# Recognition of a bacterial thioredoxin family protein by a minibinder

The target was a thioredoxin family protein from bacteria.

Target sequence: MALFGKKKTTSCCCGDCCETEKQEVCGARVKVLGGGCAKCLQLEANAKAALEQLGMDTAIEHVTDFAEIAAFGVITTPGLVVDGKVVAYGKVLKVEEIIKILQEEKE

Starting binder sequence: SPEAAEVMRILRALFPDYAGMFRAYMRVRRMRRAAGGRMSAKGMRIFANLMMSLRHMIREMEEALGADNPDVRFVKRVIERMIANQ

The predicted pose of the binder on its target:
Amino acid sequence: MALFGKKKTTSCCCGDCCETEKQEVCGARVKVLGGGCAKCLQLEANAKAALEQLGMDTAIEHVTDFAEIAAFGVITTPGLVVDGKVVAYGKVLKVEEIIKILQEEKE
Amino acid sequence: SPEAAEVMRILRALFPDYAGMFRAYMRVRRMRRAAGGRMSAKGMRIFANLMMSLRHMIREMEEALGADNPDVRFVKRVIERMIANQ
Repeated sequence: MALFGKKKTTSCCCGDCCETEKQEVCGARVKVLGGGCAKCLQLEANAKAALEQLGMDTAIEHVTDFAEIAAFGVITTPGLVVDGKVVAYGKVLKVEEIIKILQEEKE
Repeated sequence: SPEAAEVMRILRALFPDYAGMFRAYMRVRRMRRAAGGRMSAKGMRIFANLMMSLRHMIREMEEALGADNPDVRFVKRVIERMIANQ
């Protein structure tokens, strides 16, 4: 059962964050959270490199809306989300670290 | 508010990522006030996390520019007042 119903109000009054936000699950397994700072771009590049080394889809969603970032529970950016779980925030993970995380999250 | 606009100007000039964070906080705060303070559980979590992010932002500004920097002091004062008066 979905915790959040469909988008139900005109004002995006925080009660509809599965508000679809237009965000149907489009298959982006990895998300980078942040406003596009240098650390965010480096984290995205490292995540792409990790995905390439694992032979996985390198599609990454870059979330820049801070209300959405806050919904993930991330207080400091950049943040990295794998399969809906926040795996790091406030730092730039190295490619090797992301590879380990991706392999562990296979389960 | 003229103080919120000045915070935005300072953040856009010095810390562009934080400008987006403050804008999101202002948007959610306005929505909450328009709804008479009512929010879903998810909305309350988002709002709380935005407030924590802003406090972290202030600490980072203090570390980068110094706690006595006039822009840091101004941004801190305005944000803490907004959080206290929500």

All structures and binding effects described here came from computational prediction, and none was measured.

## Helix 2 and the target's Asp65 and Phe66

The first candidate carried M21R and was predicted to bind more weakly than the starting design, which remained the incumbent. Met21, on the binder's second helix, had rested against the target's Phe66, whereas the arginine variant could not be placed reliably on the target. A charged side chain was probably a poor substitute for a nonpolar one beside that aromatic ring.

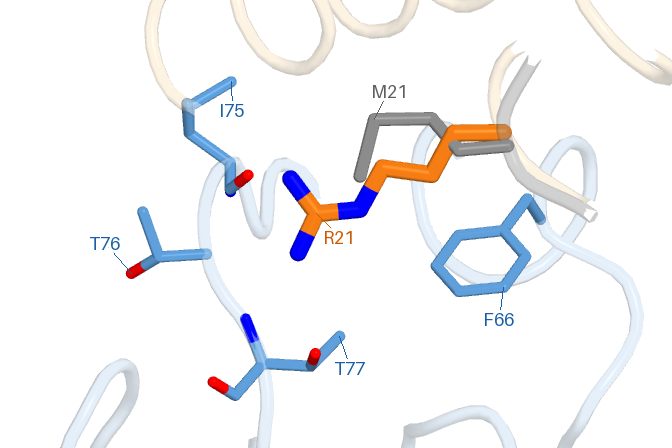
M21R overlaid on the earlier pose, with the old side chain in gray, the new one in orange, and the target's Phe66, Ile75, Thr76 and Thr77 in blue. Dashes in these pictures mark polar contacts in a single prediction; the text follows the consensus of the predictions, so the two can differ.

Pairing G20I with G43S lowered predicted affinity. The binder's Gly20 had only grazed the target's Phe66, and Gly43, on helix 3, had no lasting contact. No dependable binding geometry emerged. Isoleucine may have crowded the approach of helix 2, but its effect could not be separated from that of the serine.

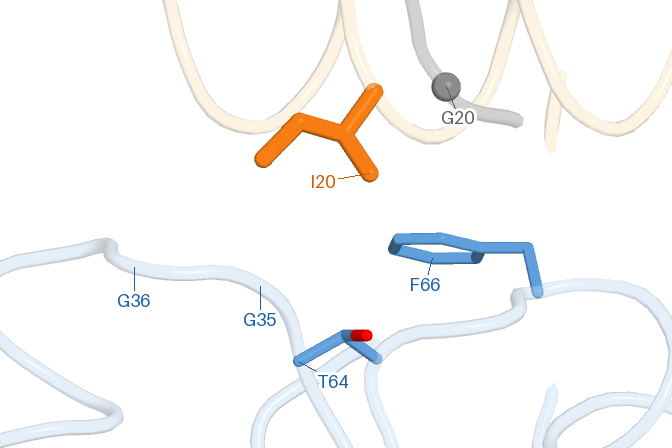
G20I near the target's Gly35, Gly36, Thr64 and Phe66.

A candidate combining R27L, R38G and K42M was predicted to bind more weakly. The binder's Arg27 had formed a salt bridge with the target's Asp65, while its loop residue Arg38 had no steady partner and its Lys42 just brushed the target's Ala71. Losing the bridge was a plausible cause, although the swaps came together and the new complex was uncertain.

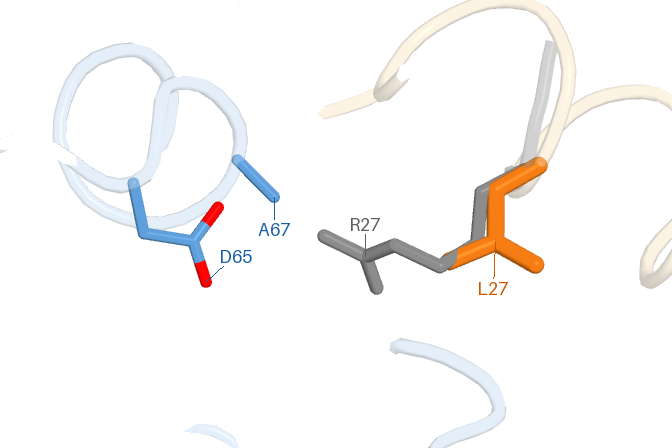
R27L overlaid on the earlier pose, beside the target's Asp65 and Ala67.

## Helix 3 and the target's Ile75 loop

M52L left predicted affinity about the same, and the incumbent stayed. Leucine lay against the target's Ile75 as methionine had, though the binder shifted on the target. Either nonpolar side chain apparently served to cover this isoleucine.

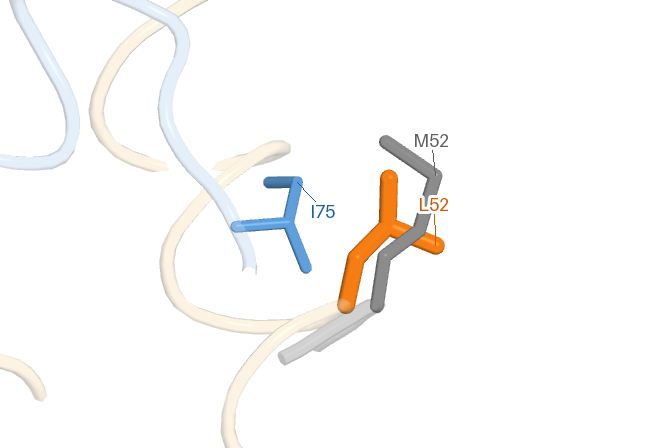
M52L next to the target's Ile75.

With G43D, predicted binding was essentially unchanged. The binder again moved, but neither glycine nor aspartate kept a contact with the target, which may explain why the added charge was tolerated. The swap was not kept.

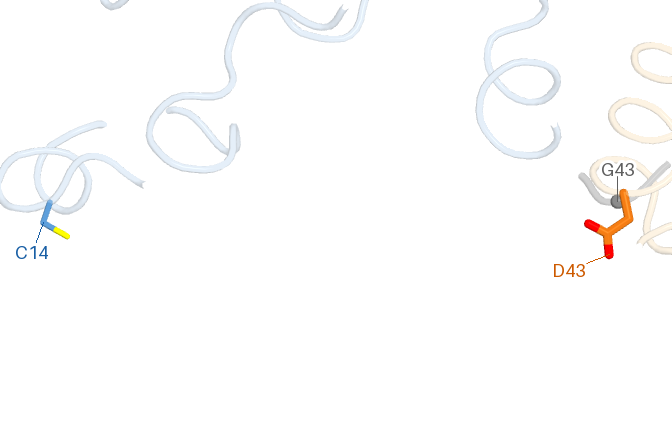
G43D shown with the target's Cys14.

S53T and H56Y together gave a lower predicted affinity. The binder's Ser53 had nestled against the target's Ile75 and hydrogen-bonded to its backbone, while the binder's His56 leaned on the target's Thr76. The variant had no trustworthy placement. Both replacements added bulk, which might have disturbed a close fit against the loop, but neither was tested alone.

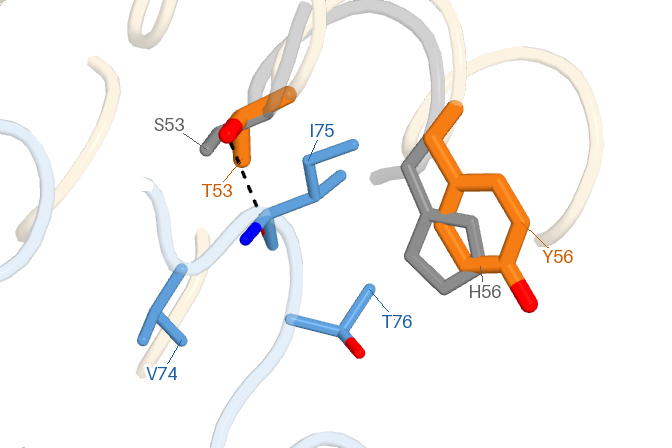
S53T and H56Y alongside the target's Val74, Ile75 and Thr76.

## Along the target helix from Phe66 to Ala71

The A24L candidate was predicted to bind more weakly. Ala24, on binder helix 2, had set its methyl group against the target's Phe66, and with leucine there the complex became poorly defined. The likely reading was that the helices met too closely here to admit a larger side chain.

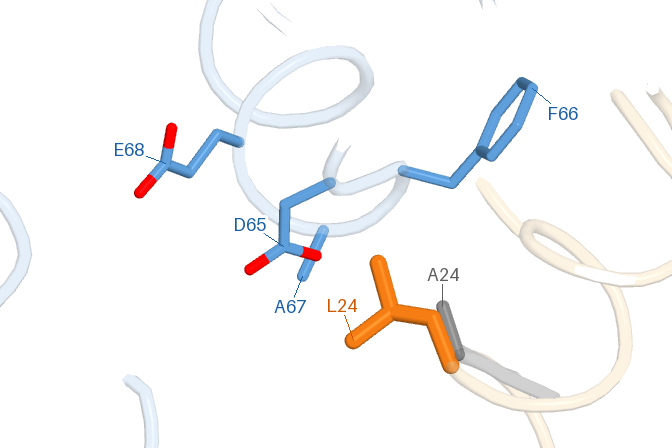
A24L overlaid on the earlier pose, with the target's Asp65, Phe66, Ala67 and Glu68.

K42Q made no appreciable difference to predicted affinity and was set aside. Glutamine, like lysine, only skimmed the target's Ala71, suggesting that the lysine's charge had contributed little from this spot on helix 3.

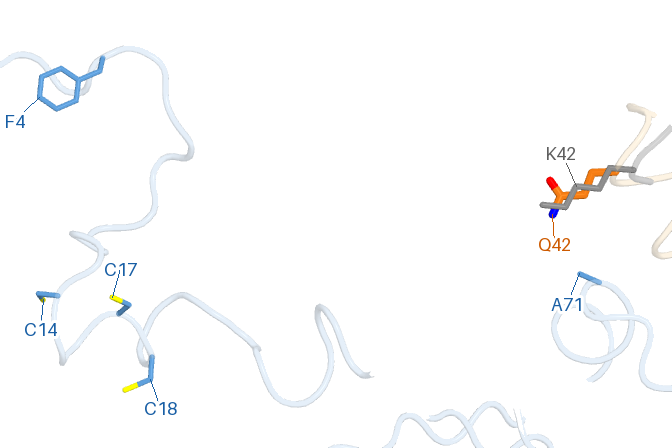
K42Q with the target's Phe4, Cys14, Cys17, Cys18 and Ala71.

The candidate with P2G and K42R was predicted to bind more tightly and became the incumbent, carrying both swaps forward. Binder position 2, in helix 1, had no steady contact before or after. The binder's Arg42, however, formed a salt bridge with the target's Glu68 that lysine had not made. Arginine's longer reach and broad charged end probably allowed the pairing, though a contribution from P2G could not be excluded.

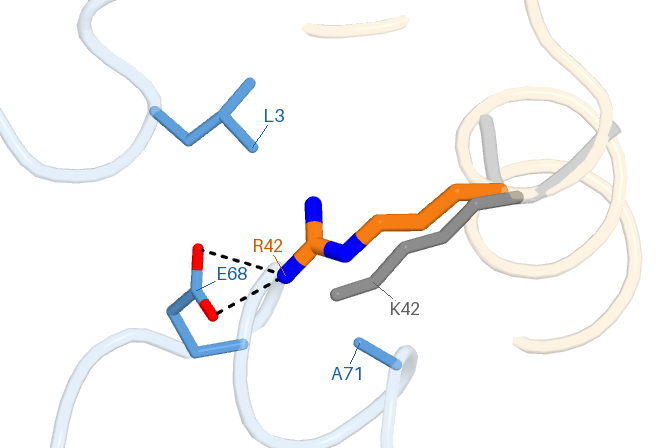
K42R with the old binder overlaid on the new pose, near the target's Leu3, Glu68 and Ala71.

## The target loop from Val74 to Thr77

Introducing M52R and H56M left predicted affinity close to the incumbent's, and neither was retained. The binder's Arg52 still lay on the target's Ile75, and its Met56 still met the target's Thr76. These contacts seemed to need side-chain surface more than a particular chemical group, and the hydrocarbon stem of arginine could plausibly provide it.

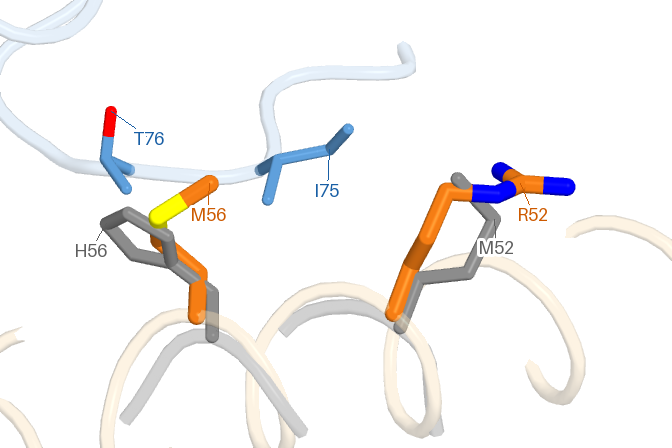
H56M and M52R beside the target's Ile75 and Thr76.

With M21Y, predicted affinity was much higher, and this candidate took over as the incumbent. Methionine had engaged only the target's Phe66. Tyrosine kept that contact, extended to the target's Ile69, Ile75, Thr76 and Thr77, and hydrogen-bonded to the backbone of its Val74 and Thr76. Elsewhere, the binder's Asn49 lost its contact with the target's Ile75.

Because the swap came alone, the gain belonged to it. Tyrosine seemed to suit a site that was both nonpolar and edged with backbone: its ring could fill the space between the target's helix and loop, while its hydroxyl could both donate and accept a hydrogen bond. Methionine had offered only the nonpolar part, and arginine had brought polarity with a charge that would be costly to bury.

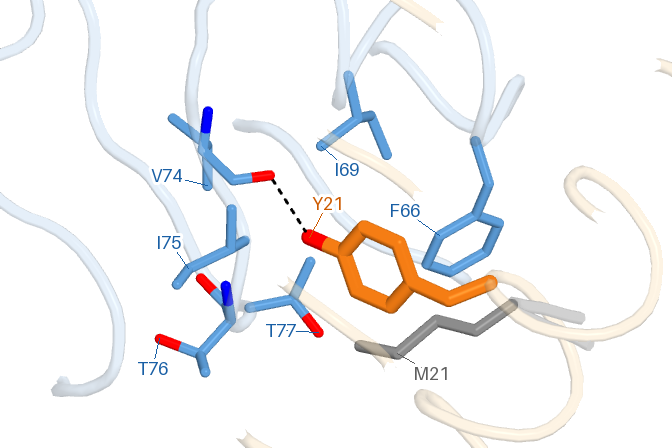
M21Y among the target's Phe66, Ile69, Val74, Ile75, Thr76 and Thr77.

## The rim of the interface and the scaffold behind it

F15Y, M52L and N69H jointly raised predicted affinity, and all passed into the new incumbent. Binder positions 15 and 69 sat in loops and had no persistent target contact in either form. Leu52 covered the target's Ile75 just as methionine had, and that swap alone had been neutral in the starting design. The contacts did not explain this gain.

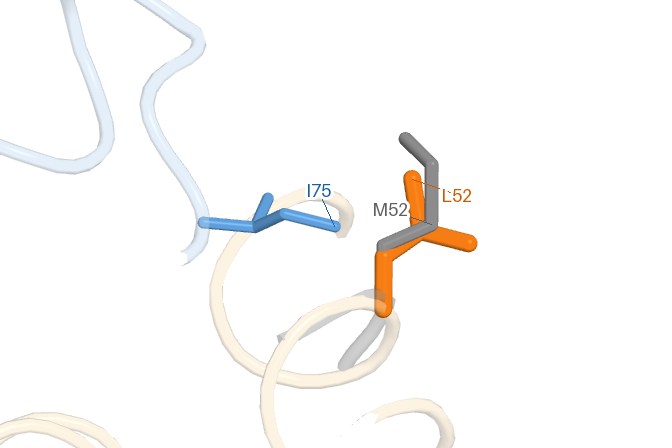
M52L against the target's Ile75.

The L14R candidate was predicted to bind about as tightly as the incumbent and did not replace it. Neither side chain at this helix 1 position engaged the target steadily, consistent with a site outside the interface.

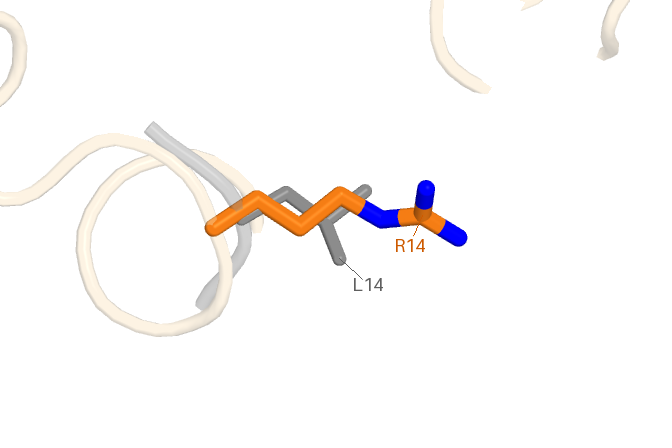
L14R, with no target residue near enough to be drawn.

## The binding faces of helices 2 and 3

Combining D17L with N49Y made predicted affinity much lower. The binder's Asp17 had by then only light contact with the target's Cys37, Phe66 and Thr77, while its Asn49 lay against the target's Ala70 and hydrogen-bonded to that residue's backbone. No convincing arrangement was found for the variant. A bulky tyrosine probably could not reproduce the short amide's bond, although replacing a charged rim residue with leucine might also have mattered.

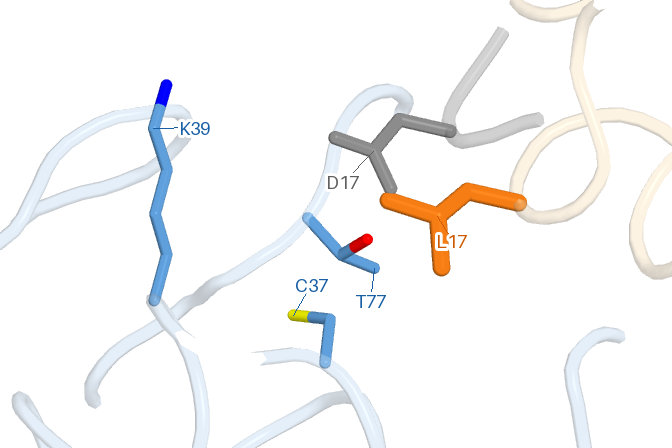
D17L near the target's Cys37, Lys39 and Thr77.

The candidate bearing Y21A and A24R was predicted to bind far more weakly. Alanine removed the ring and hydroxyl with which the binder's Tyr21 had spanned the target's helix and loop. Arginine put a long, charged chain where the binder's Ala24 had fitted against the target's Phe66. The complex could not be modelled with confidence, and the earlier single swaps at these positions suggested that both changes could have done harm.

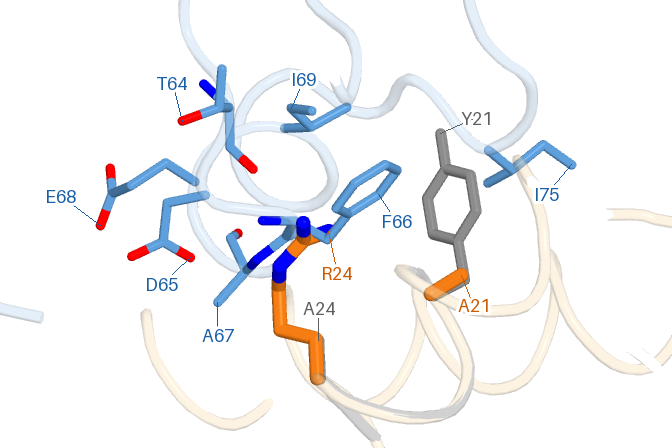
Y21A and A24R overlaid on the earlier pose, with target residues including Asp65, Phe66, Ile69 and Ile75.

Y21M, R42K and K76R together brought a large fall in predicted affinity. The binder's Met21 reached only the target's Phe66, giving up tyrosine's wider packing and backbone bonds, and its Lys42 failed to keep the salt bridge to the target's Glu68. Binder position 76, on helix 4, had no steady contact either way. The binder's Tyr18 also lost its hold on the target's Thr76, and a new hydrogen bond from binder Asp17 to the backbone of target Gly35 evidently did not compensate. The result fitted the earlier gains with Tyr21 and Arg42, without showing how the loss was shared.

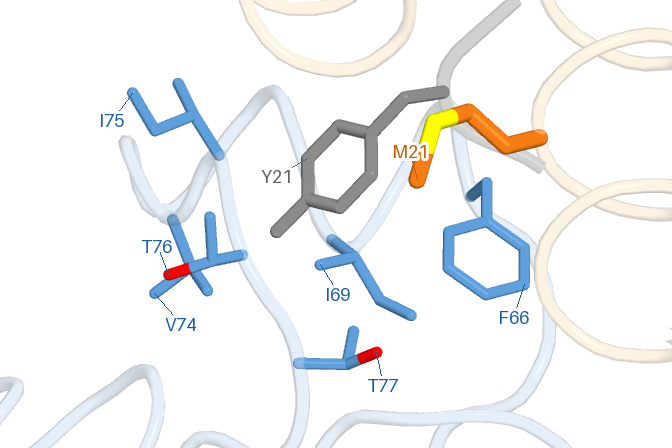
Y21M among the target's Phe66, Ile69, Val74, Ile75, Thr76 and Thr77.

For I46M with N49M, predicted affinity was lower, so the incumbent stood. The binder's Met46 touched the target's Ala67 and Ala71, as isoleucine had. Its Met49 stayed against the target's Ala70 and reached Gly73, but the backbone hydrogen bond was gone. The binder's Ala24 also gained a contact with the target's Ala67. The added packing apparently did not repay the loss of the bond, of isoleucine's more rigid shape, or of both.

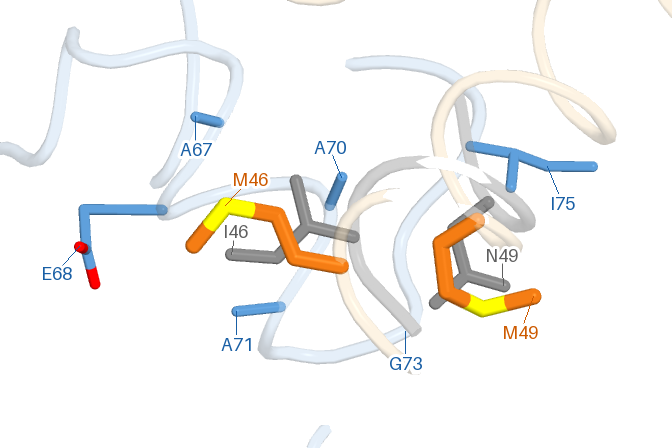
I46M and N49M facing target residues including Ala67, Ala70, Ala71 and Gly73.

## The interface as a whole

The best design carried P2G, F15Y, M21Y, K42R, M52L and N69H. It was predicted to bind much more tightly than the starting design, and its interface was modelled with confidence.

Final binder sequence: SGEAAEVMRILRALYPDYAGYFRAYMRVRRMRRAAGGRMSARGMRIFANLMLSLRHMIREMEEALGADHPDVRFVKRVIERMIANQ

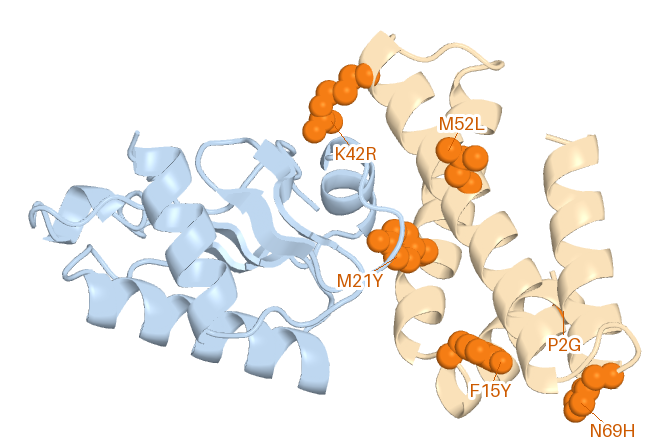
The whole final complex, with the target in pale blue, the binder in pale orange, and side chains that differ from the start as orange spheres.

Above all, the predictions favored tyrosine at binder position 21, packed between the target's Phe66 and its Ile75 loop and hydrogen-bonded to the loop backbone. Nearby, they favored a small residue, alanine, at binder position 24. Arginines at binder positions 27 and 42 paired with the target's Asp65 and Glu68, while the binder's short polar Asn49 and Ser53 bonded to the target backbone at Ala70 and Ile75. Support for these charged and polar positions came from combined swaps and was therefore less direct.

The binder's Ile46 and Leu50 covered the alanines of the target helix, and its Tyr18, Leu52 and His56 covered the target's Ile75 and Thr76, with position 52 accepting methionine, leucine or arginine. The predictions argued against charge or a smaller side chain at binder position 21 and against bulk at 24. More tentatively, they argued against removing the salt bridges or trading backbone hydrogen bonds for larger, less polar side chains.